A helical minibinder against the archaeal DNA-binding protein ENH51_05420

The starting design was a 90-residue minibinder that laid its first and third helices against a helical surface of ENH51_05420, a DNA-binding protein from Archaea. Every structure and effect described here was computed, and none was measured.

Target sequence: MDELDALRKKRLAELQAQAGSEQAQAEQVAQAESQIKQILSQILTPESRSRLATIKMAKPEFASQVEMLLIQLVRSGQIQGKISDAQFKALLAKISTPKKDFNIRRV

Starting binder: QRRALSARQRQLSSILAIRMEKLLRQRLRRIIRDVPEEEREEAEEAFEEFLRRLFEEDQPDEAFRRFLLFFRFGEAEIRRFFREFLRFLR

The predicted pose of the binder on its target:
């Protein structure tokens, strides 16, 4: 088995297929983003959506974490309707507080 | 014995996985650019295997929990995990 030559040819085929796959992935991501926006409009007040938009401008990765946490809470049944802006701010504070839960080097 | 997920839970899990993969790929692409050129192909293969192991299981809550822990440690910790994973594969 000439895996080195096969790997090079496979890499070229992946690059060509990747162009088509990237369009399909972009459509999948856009659909997921639309669904996320729809869910967030159902559970967040206008005040909370404005607050999240401000956060997204300054800290886009943090805003993405917040959105994913909210979707997870809907999935687990912990959020079933609109939450107040006070509840949303409490979630932001909880996410912003770092926890050292991950320490695998010593054990 | 695994509990079956409802169709809505599977939809929400798929949405979370798509978003998590997008964000993790964005962070890890920056790490891969710092890898020496002769090692980049191996690093890309290890990255794809790492993602597959994060999301291959029928336990989306576990994958999401790992993502949150991983993401909270920032880019330096992600680089450390990636290098450890790369050594595991050799």
């Amino acid at each position: 088995m000439d895996e080195l030559d096969a790997l090079r040819k496979k890499r070229l085929a992946e690059l060509q297929a990747q162009a088509g796959s990237e369009q399909a992935q972009a459509e999948q991501v856009a659909q997921a983003e639309s669904q996320i926006k729809q869910i967030l409009s159902q559970i967040l007040t206008p005040e909370s959506r404005s607050r999240l938009a401000t956060i997204k401008m300054a800290k886009p990765e943090f805003a993405s974490q917040v959105e994913m946490l909210l979707i997870q809470l809907v999935r687990s049944g912990q959020i079933q309707g609109k939450i107040s802006d006070a509840q949303f701010k409490a979630l932001l504070a909880k996410i912003s507080t770092p926890k050292k839960d991950f320490n695998i080097r010593r054990v | 014995q695994r509990r079956a997920l409802s169709a809505r839970q599977r939809q929400l899990s798929s949405i979370l996985a798509i978003r998590m993969e997008k964000l993790l790929r964005q962070r890890l692409r920056r790490i891969i650019r710092d890898v020496p050129e002769e090692e980049r192909e191996e690093a890309e293969e290890a990255f794809e295997e790492f993602l597959r192991r994060l999301f291959e299981e029928d336990q989306p809550d576990e994958a999401f929990r790992r993502f949150l822990l991983f993401f909270r440690f920032g880019e330096a910790e992600i680089r450390r995990f990636f290098r450890e994973f790369l050594r595991f594969l050799r």

Helix 1 supplied most of the interface. Its L12, L16 and M20 covered the target's M68, I71, Q72, V74 and R75, while its I15 and I18 met the target stretch from Q28 to I36. Binder R19 formed salt bridges with target E33 and E67. From helix 3, F64 rested on target M68 and Q72, and D61 paired with target R75.

When R to P at position 27 and E to M at position 45 were introduced together, predicted binding weakened. R27 had formed a salt bridge with target E61, which proline lost, and the binder shifted. Position 45 had no lasting contact in either form. Proline within helix 1 is the likelier culprit, but the substitutions were not separated, and neither was kept.

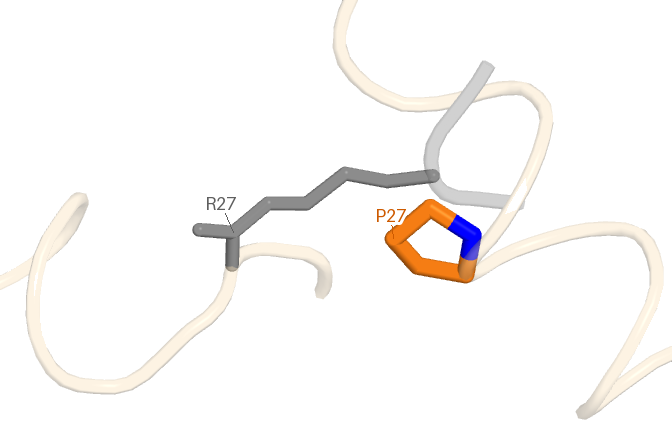
R to P at position 27, with the old binder overlaid on the new pose, the old side chain gray and the new orange; target residues, blue in other close-ups, are too distant to draw. Here and below, any dashes link polar atoms that lie close in one sampled model; the text follows the consensus of the predictions, so the two can differ.

With L to E at position 5, the binder was predicted to hold the target about as strongly as before. This loop position stayed off the target with either side chain. The pose moved, loosening R19 from target I36, without evident cost. The starting design remained the current lead.

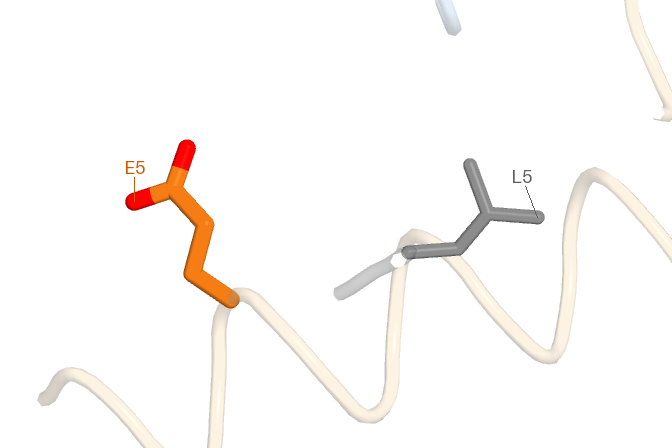
L to E at position 5, with the old binder overlaid on the new pose and no target residue near enough to draw.

The modelled interface after E to A at position 57 was plausibly more stable, and this mutant became the current lead. The contacts do not explain why. Neither version of this loop residue engaged the target, and the shifted pose actually drew binder M20 away from target M68.

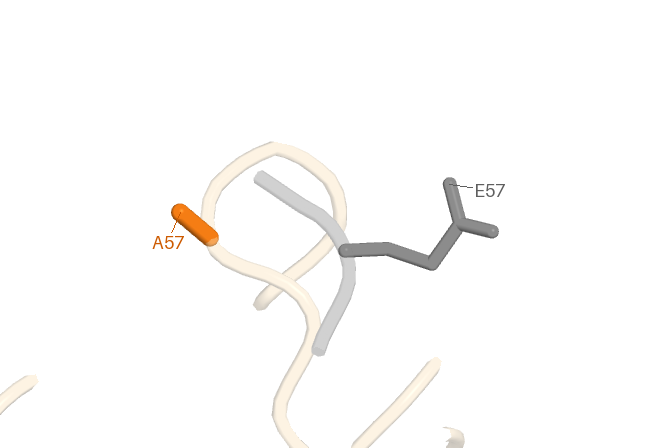
E to A at position 57, with the old binder overlaid on the new pose and no target residue near enough to draw.

Due to L to K at position 16, the predicted interaction was severely undermined. L16 had sat in the middle of helix 1 against target M68, I71 and Q72, and the lysine mutant could not be placed reliably. Presumably this largely nonpolar patch could not compensate for burying a charge. The leucine stayed.

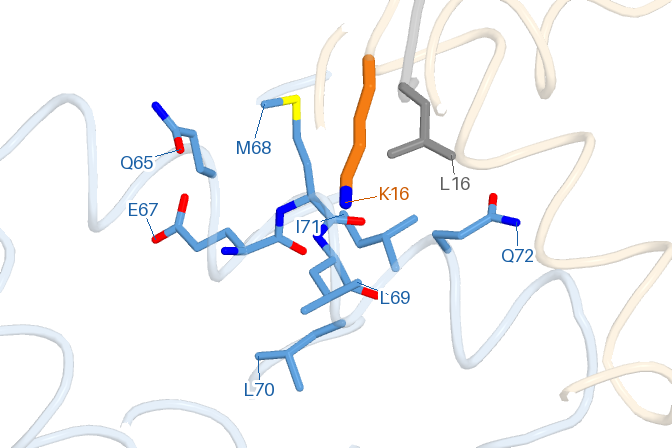
L to K at position 16, overlaid on the earlier pose beside target M68, I71 and Q72.

I to E at position 15 was evaluated for its effect on binding, and the prediction was strongly unfavorable. The isoleucine had leaned from helix 1 onto target Q35 and I36, whereas glutamate left no convincing arrangement of the complex and was dropped. A carboxylate probably gives up too much hydration beside target I36.

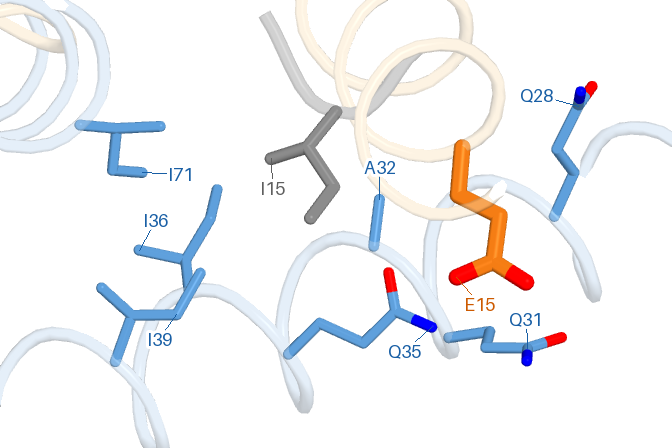
I to E at position 15, overlaid on the earlier pose near target A32, Q35 and I36.

For R to M at position 8, the computed verdict was a loss, so the arginine was retained. R8, early in helix 1, had only grazed target V74. Methionine found no regular partner and the binder moved, but so marginal a contact hardly accounts for the result.

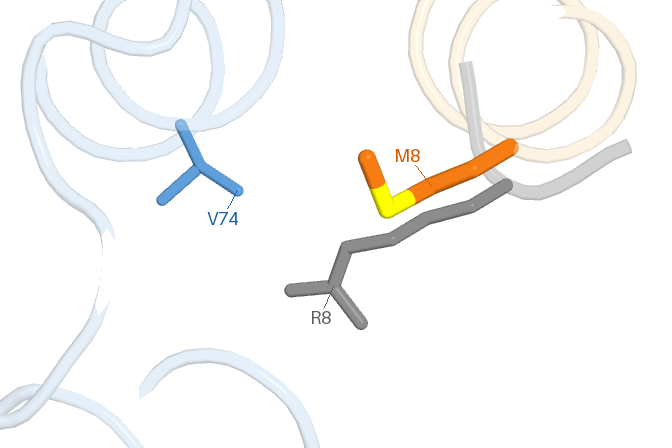
R to M at position 8, with target V74.

When L to K at position 12 was introduced into the current lead, predicted binding fell sharply. L12 had nestled against target I71, V74 and R75, and with lysine the binder's placement became uncertain. I suspect a double penalty, with a charge facing aliphatic side chains and also lying near an arginine. This mutant was set aside.

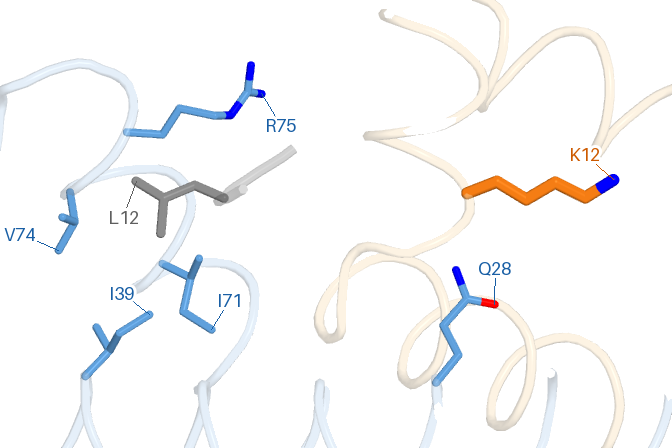
L to K at position 12, overlaid on the earlier pose beside target I71, V74 and R75.

Given Q to F at position 11 and E to L at position 77, the binder was expected to bind about as strongly as the current lead. The new ring on helix 1 lay against target Q35, which glutamine had only brushed, while position 77 in helix 4 remained outside the interface. The added contact brought no net benefit, and neither substitution was kept.

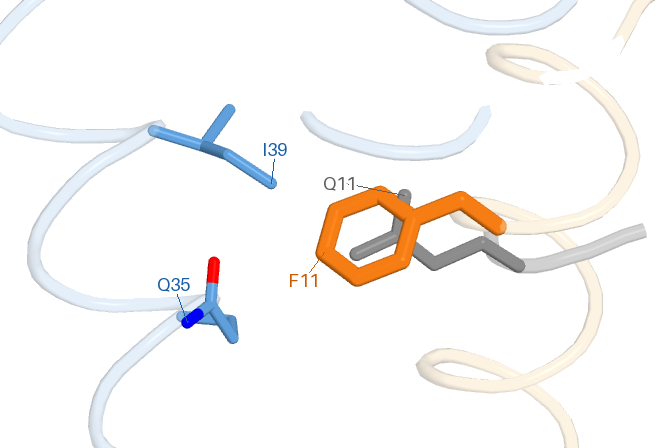
Q to F at position 11, with target Q35 and I39.

After L to M at position 16 and F to M at position 71, the modelled interface was plausibly more stable, and both entered the current lead. M16 kept the leucine's partners, target M68, I71 and Q72, and also reached R75. Position 71 in helix 3 skimmed target E61 and Q65 as before. Elsewhere, binder I15 picked up target A32, and the backbone of binder P60 hydrogen bonded to target R75. Target M68 regained binder M20 but lost L23 and F67. A flexible, uncharged side chain may suit position 16, consistent with lysine's failure there, although neither methionine was tested alone.

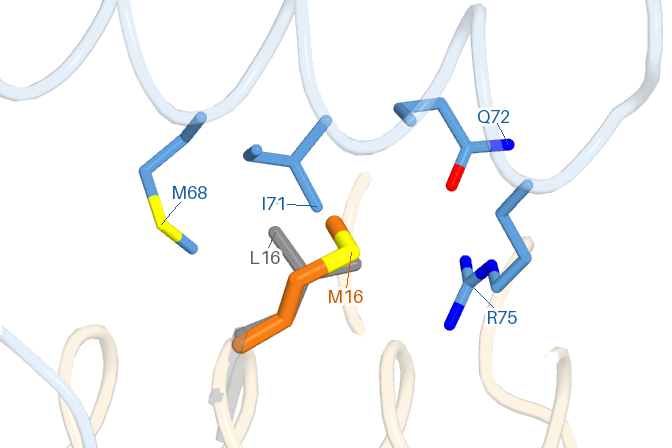
L to M at position 16, with target M68, I71, Q72 and R75.

Owing to I to P at position 18, the computed interaction was badly undermined. I18 had covered target Q28, V29 and A32, and the proline mutant, which was discarded, had no dependable binding mode. Proline offers less nonpolar reach and lacks the amide hydrogen a helix needs, so it may have spoiled both the contact and helix 1 itself.

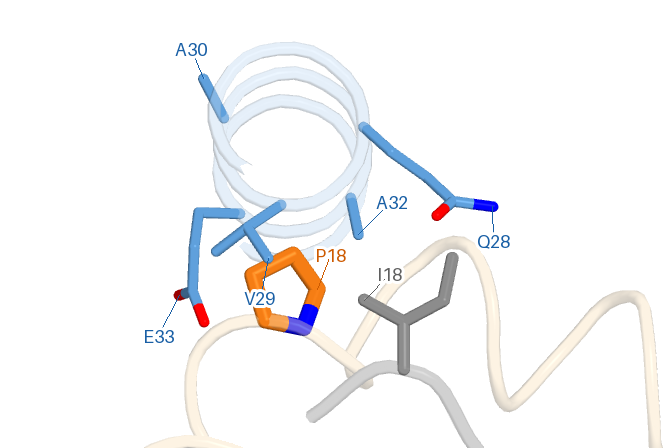
I to P at position 18, overlaid on the earlier pose near target Q28, V29 and A32.

K to H at position 22 was assessed, and the predicted effect on binding was favorable. Both side chains sat on target V29, so little changed at that spot on helix 1. The binder settled differently, however, bringing F67 of helix 3 onto target M68, and L68 and M71 onto target Q65, while L12 let go of target I71. The benefit may have come from this closer seating of helix 3. H22 joined the current lead.

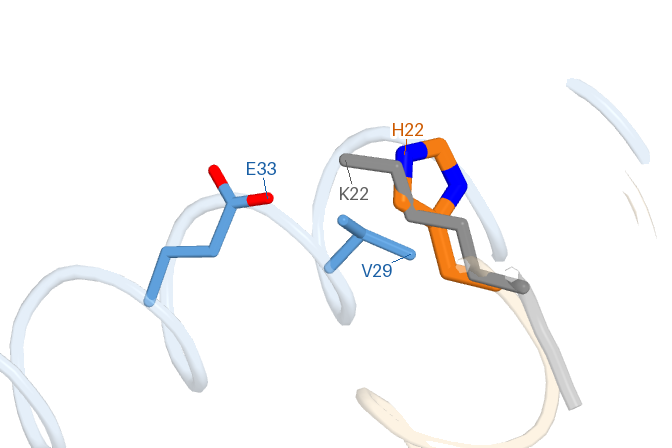
K to H at position 22, with target V29 and E33.

For F to H at position 64 together with R to Q at position 72, both in helix 3, the computed verdict was a loss. H64 retained the ring's contacts with target M68, L69 and Q72 and added a hydrogen bond to the M68 backbone. Binder R72 had hydrogen bonded to target Q65 and the backbone of I95, whereas glutamine scarcely reached Q65. The backbone bond from binder P60 to target R75 also went. The pair was rejected, though this mutant alone could not apportion blame.

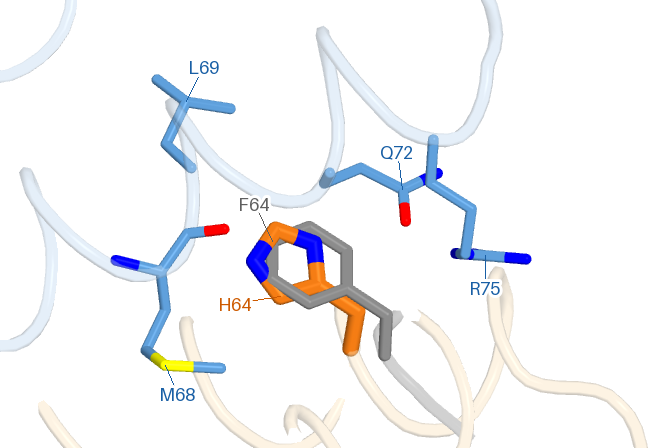
F to H at position 64, with target M68, L69, Q72 and R75.

When R to Q at position 72 was introduced by itself, predicted binding was essentially unchanged. The hydrogen bonds to target Q65 and I95 gave way to glancing contact with target Q65 and F102. Those bonds apparently contributed little, perhaps because water competes well for them. The current lead kept its arginine.

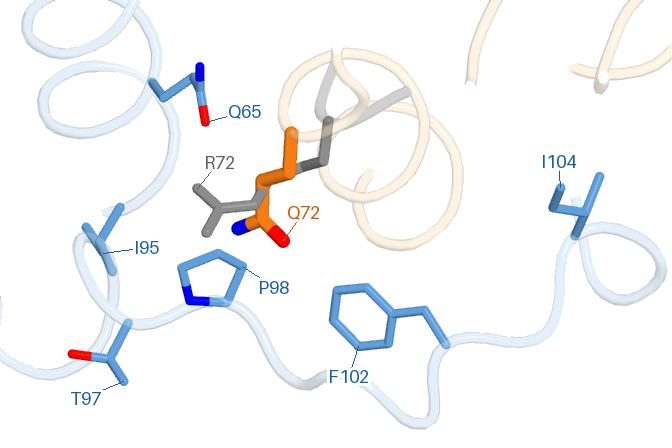
R to Q at position 72, with target Q65, I95 and F102 among the residues drawn.

With F to H at position 64 alone, the binder was predicted to bind much less strongly, and phenylalanine stayed. Histidine again touched target M68, L69 and Q72 and bonded to the M68 backbone. That bond probably could not repay the cost of burying a polar ring against methionine and leucine. This points to H64 as the liability in the double mutant, though it is unclear why the pair suffered less.

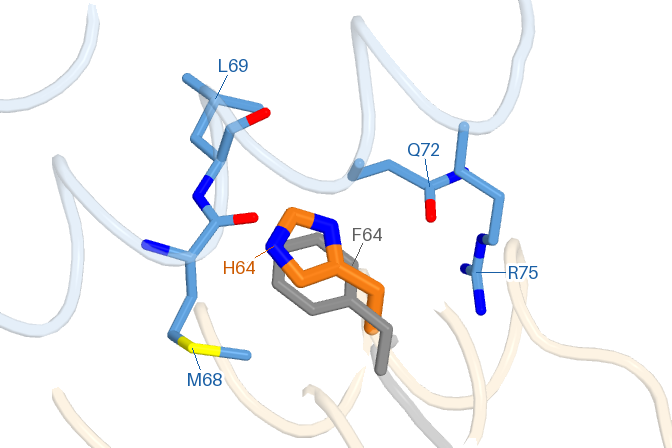
F to H at position 64 as a single substitution, with target M68, L69, Q72 and R75.

The modelled interface after E to G at position 77 was plausibly as stable as before. Neither residue made lasting contact from helix 4, which fits the earlier neutral mutant carrying leucine there. The glycine was not carried forward.

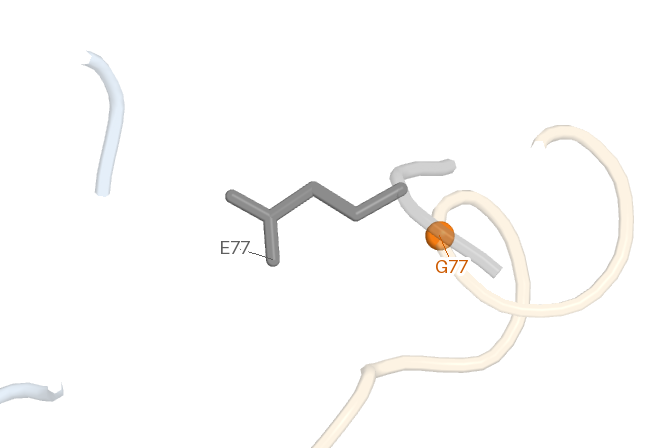
E to G at position 77, with no target residue close enough to draw.

Following R to M at position 19 and P to M at position 60, the predicted interaction was about as strong as before. R19 had made salt bridges with target E33 and E67 and a hydrogen bond to target S64. Methionine gave these up but spread across target V29, A32, E33, I36 and M68. In helix 3, M60 still touched target R75 but lacked proline's backbone bond to it. Binder I15 gained target I36, and binder S13 lost its bond to target R75. Nonpolar contact may have offset the polar losses, and the current lead stood.

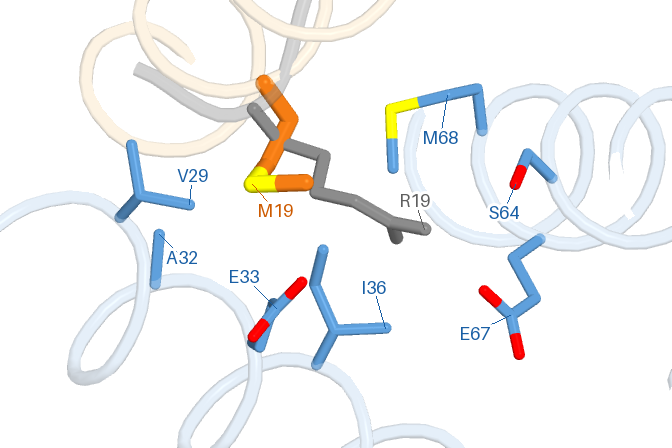
R to M at position 19, with target V29, A32, E33, I36, E67 and M68.

R to A at position 2 was evaluated with R to M at position 19, and the predicted effect on binding was neutral. Position 2, in a loop, stayed clear of the target. M19 made the same exchange of salt bridges for broader packing, and I15 again reached target I36, while binder Q9 stopped resting on target R75. Both mutants suggest that the charge at position 19 was replaceable. Neither substitution was adopted.

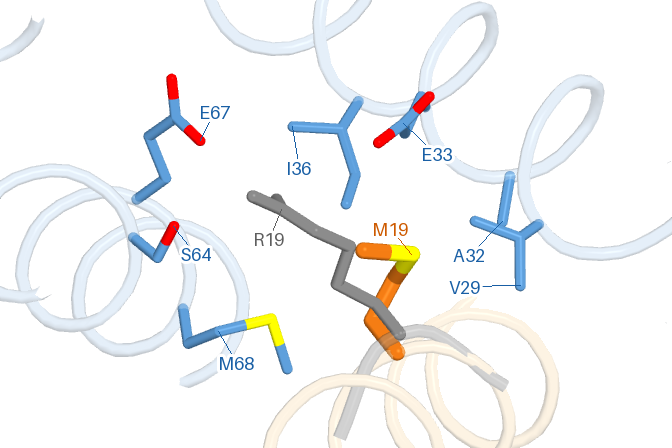
R to M at position 19 in the mutant also changed at position 2, with target V29, A32, E33, I36, E67 and M68.

The best design overall was therefore the one obtained with K to H at position 22, which also carried E to A at position 57, L to M at position 16 and F to M at position 71. It ranked far above the start, with moderate confidence in its predicted interface.

Final binder: QRRALSARQRQLSSIMAIRMEHLLRQRLRRIIRDVPEEEREEAEEAFEEFLRRLFEADQPDEAFRRFLLFMRFGEAEIRRFFREFLRFLR

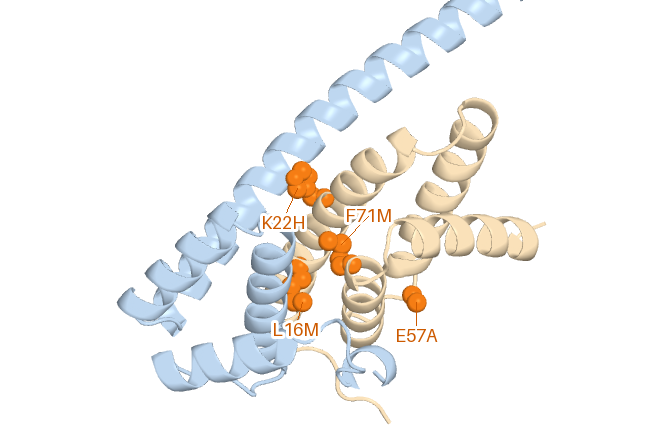
The final complex, with the target pale blue, the binder pale orange and the side chains that differ from the start as orange spheres.

Against this target, the predictions favor an unbroken first helix with a nonpolar face. That means leucine at 12 and methionine or leucine at 16 for the target surface from M68 to R75, and isoleucines at 15 and 18 for the target stretch from Q28 to I36, supported by phenylalanine at 64 from helix 3. They also favor histidine at 22 and alanine at 57, for less obvious reasons, and the methionines at 16 and 71 as a pair. Position 19 appears to accept arginine or methionine, and position 72 arginine or glutamine. The changes to avoid are lysine at 12 or 16, glutamate at 15, histidine at 64, proline within helix 1 and, less severely, methionine at 8.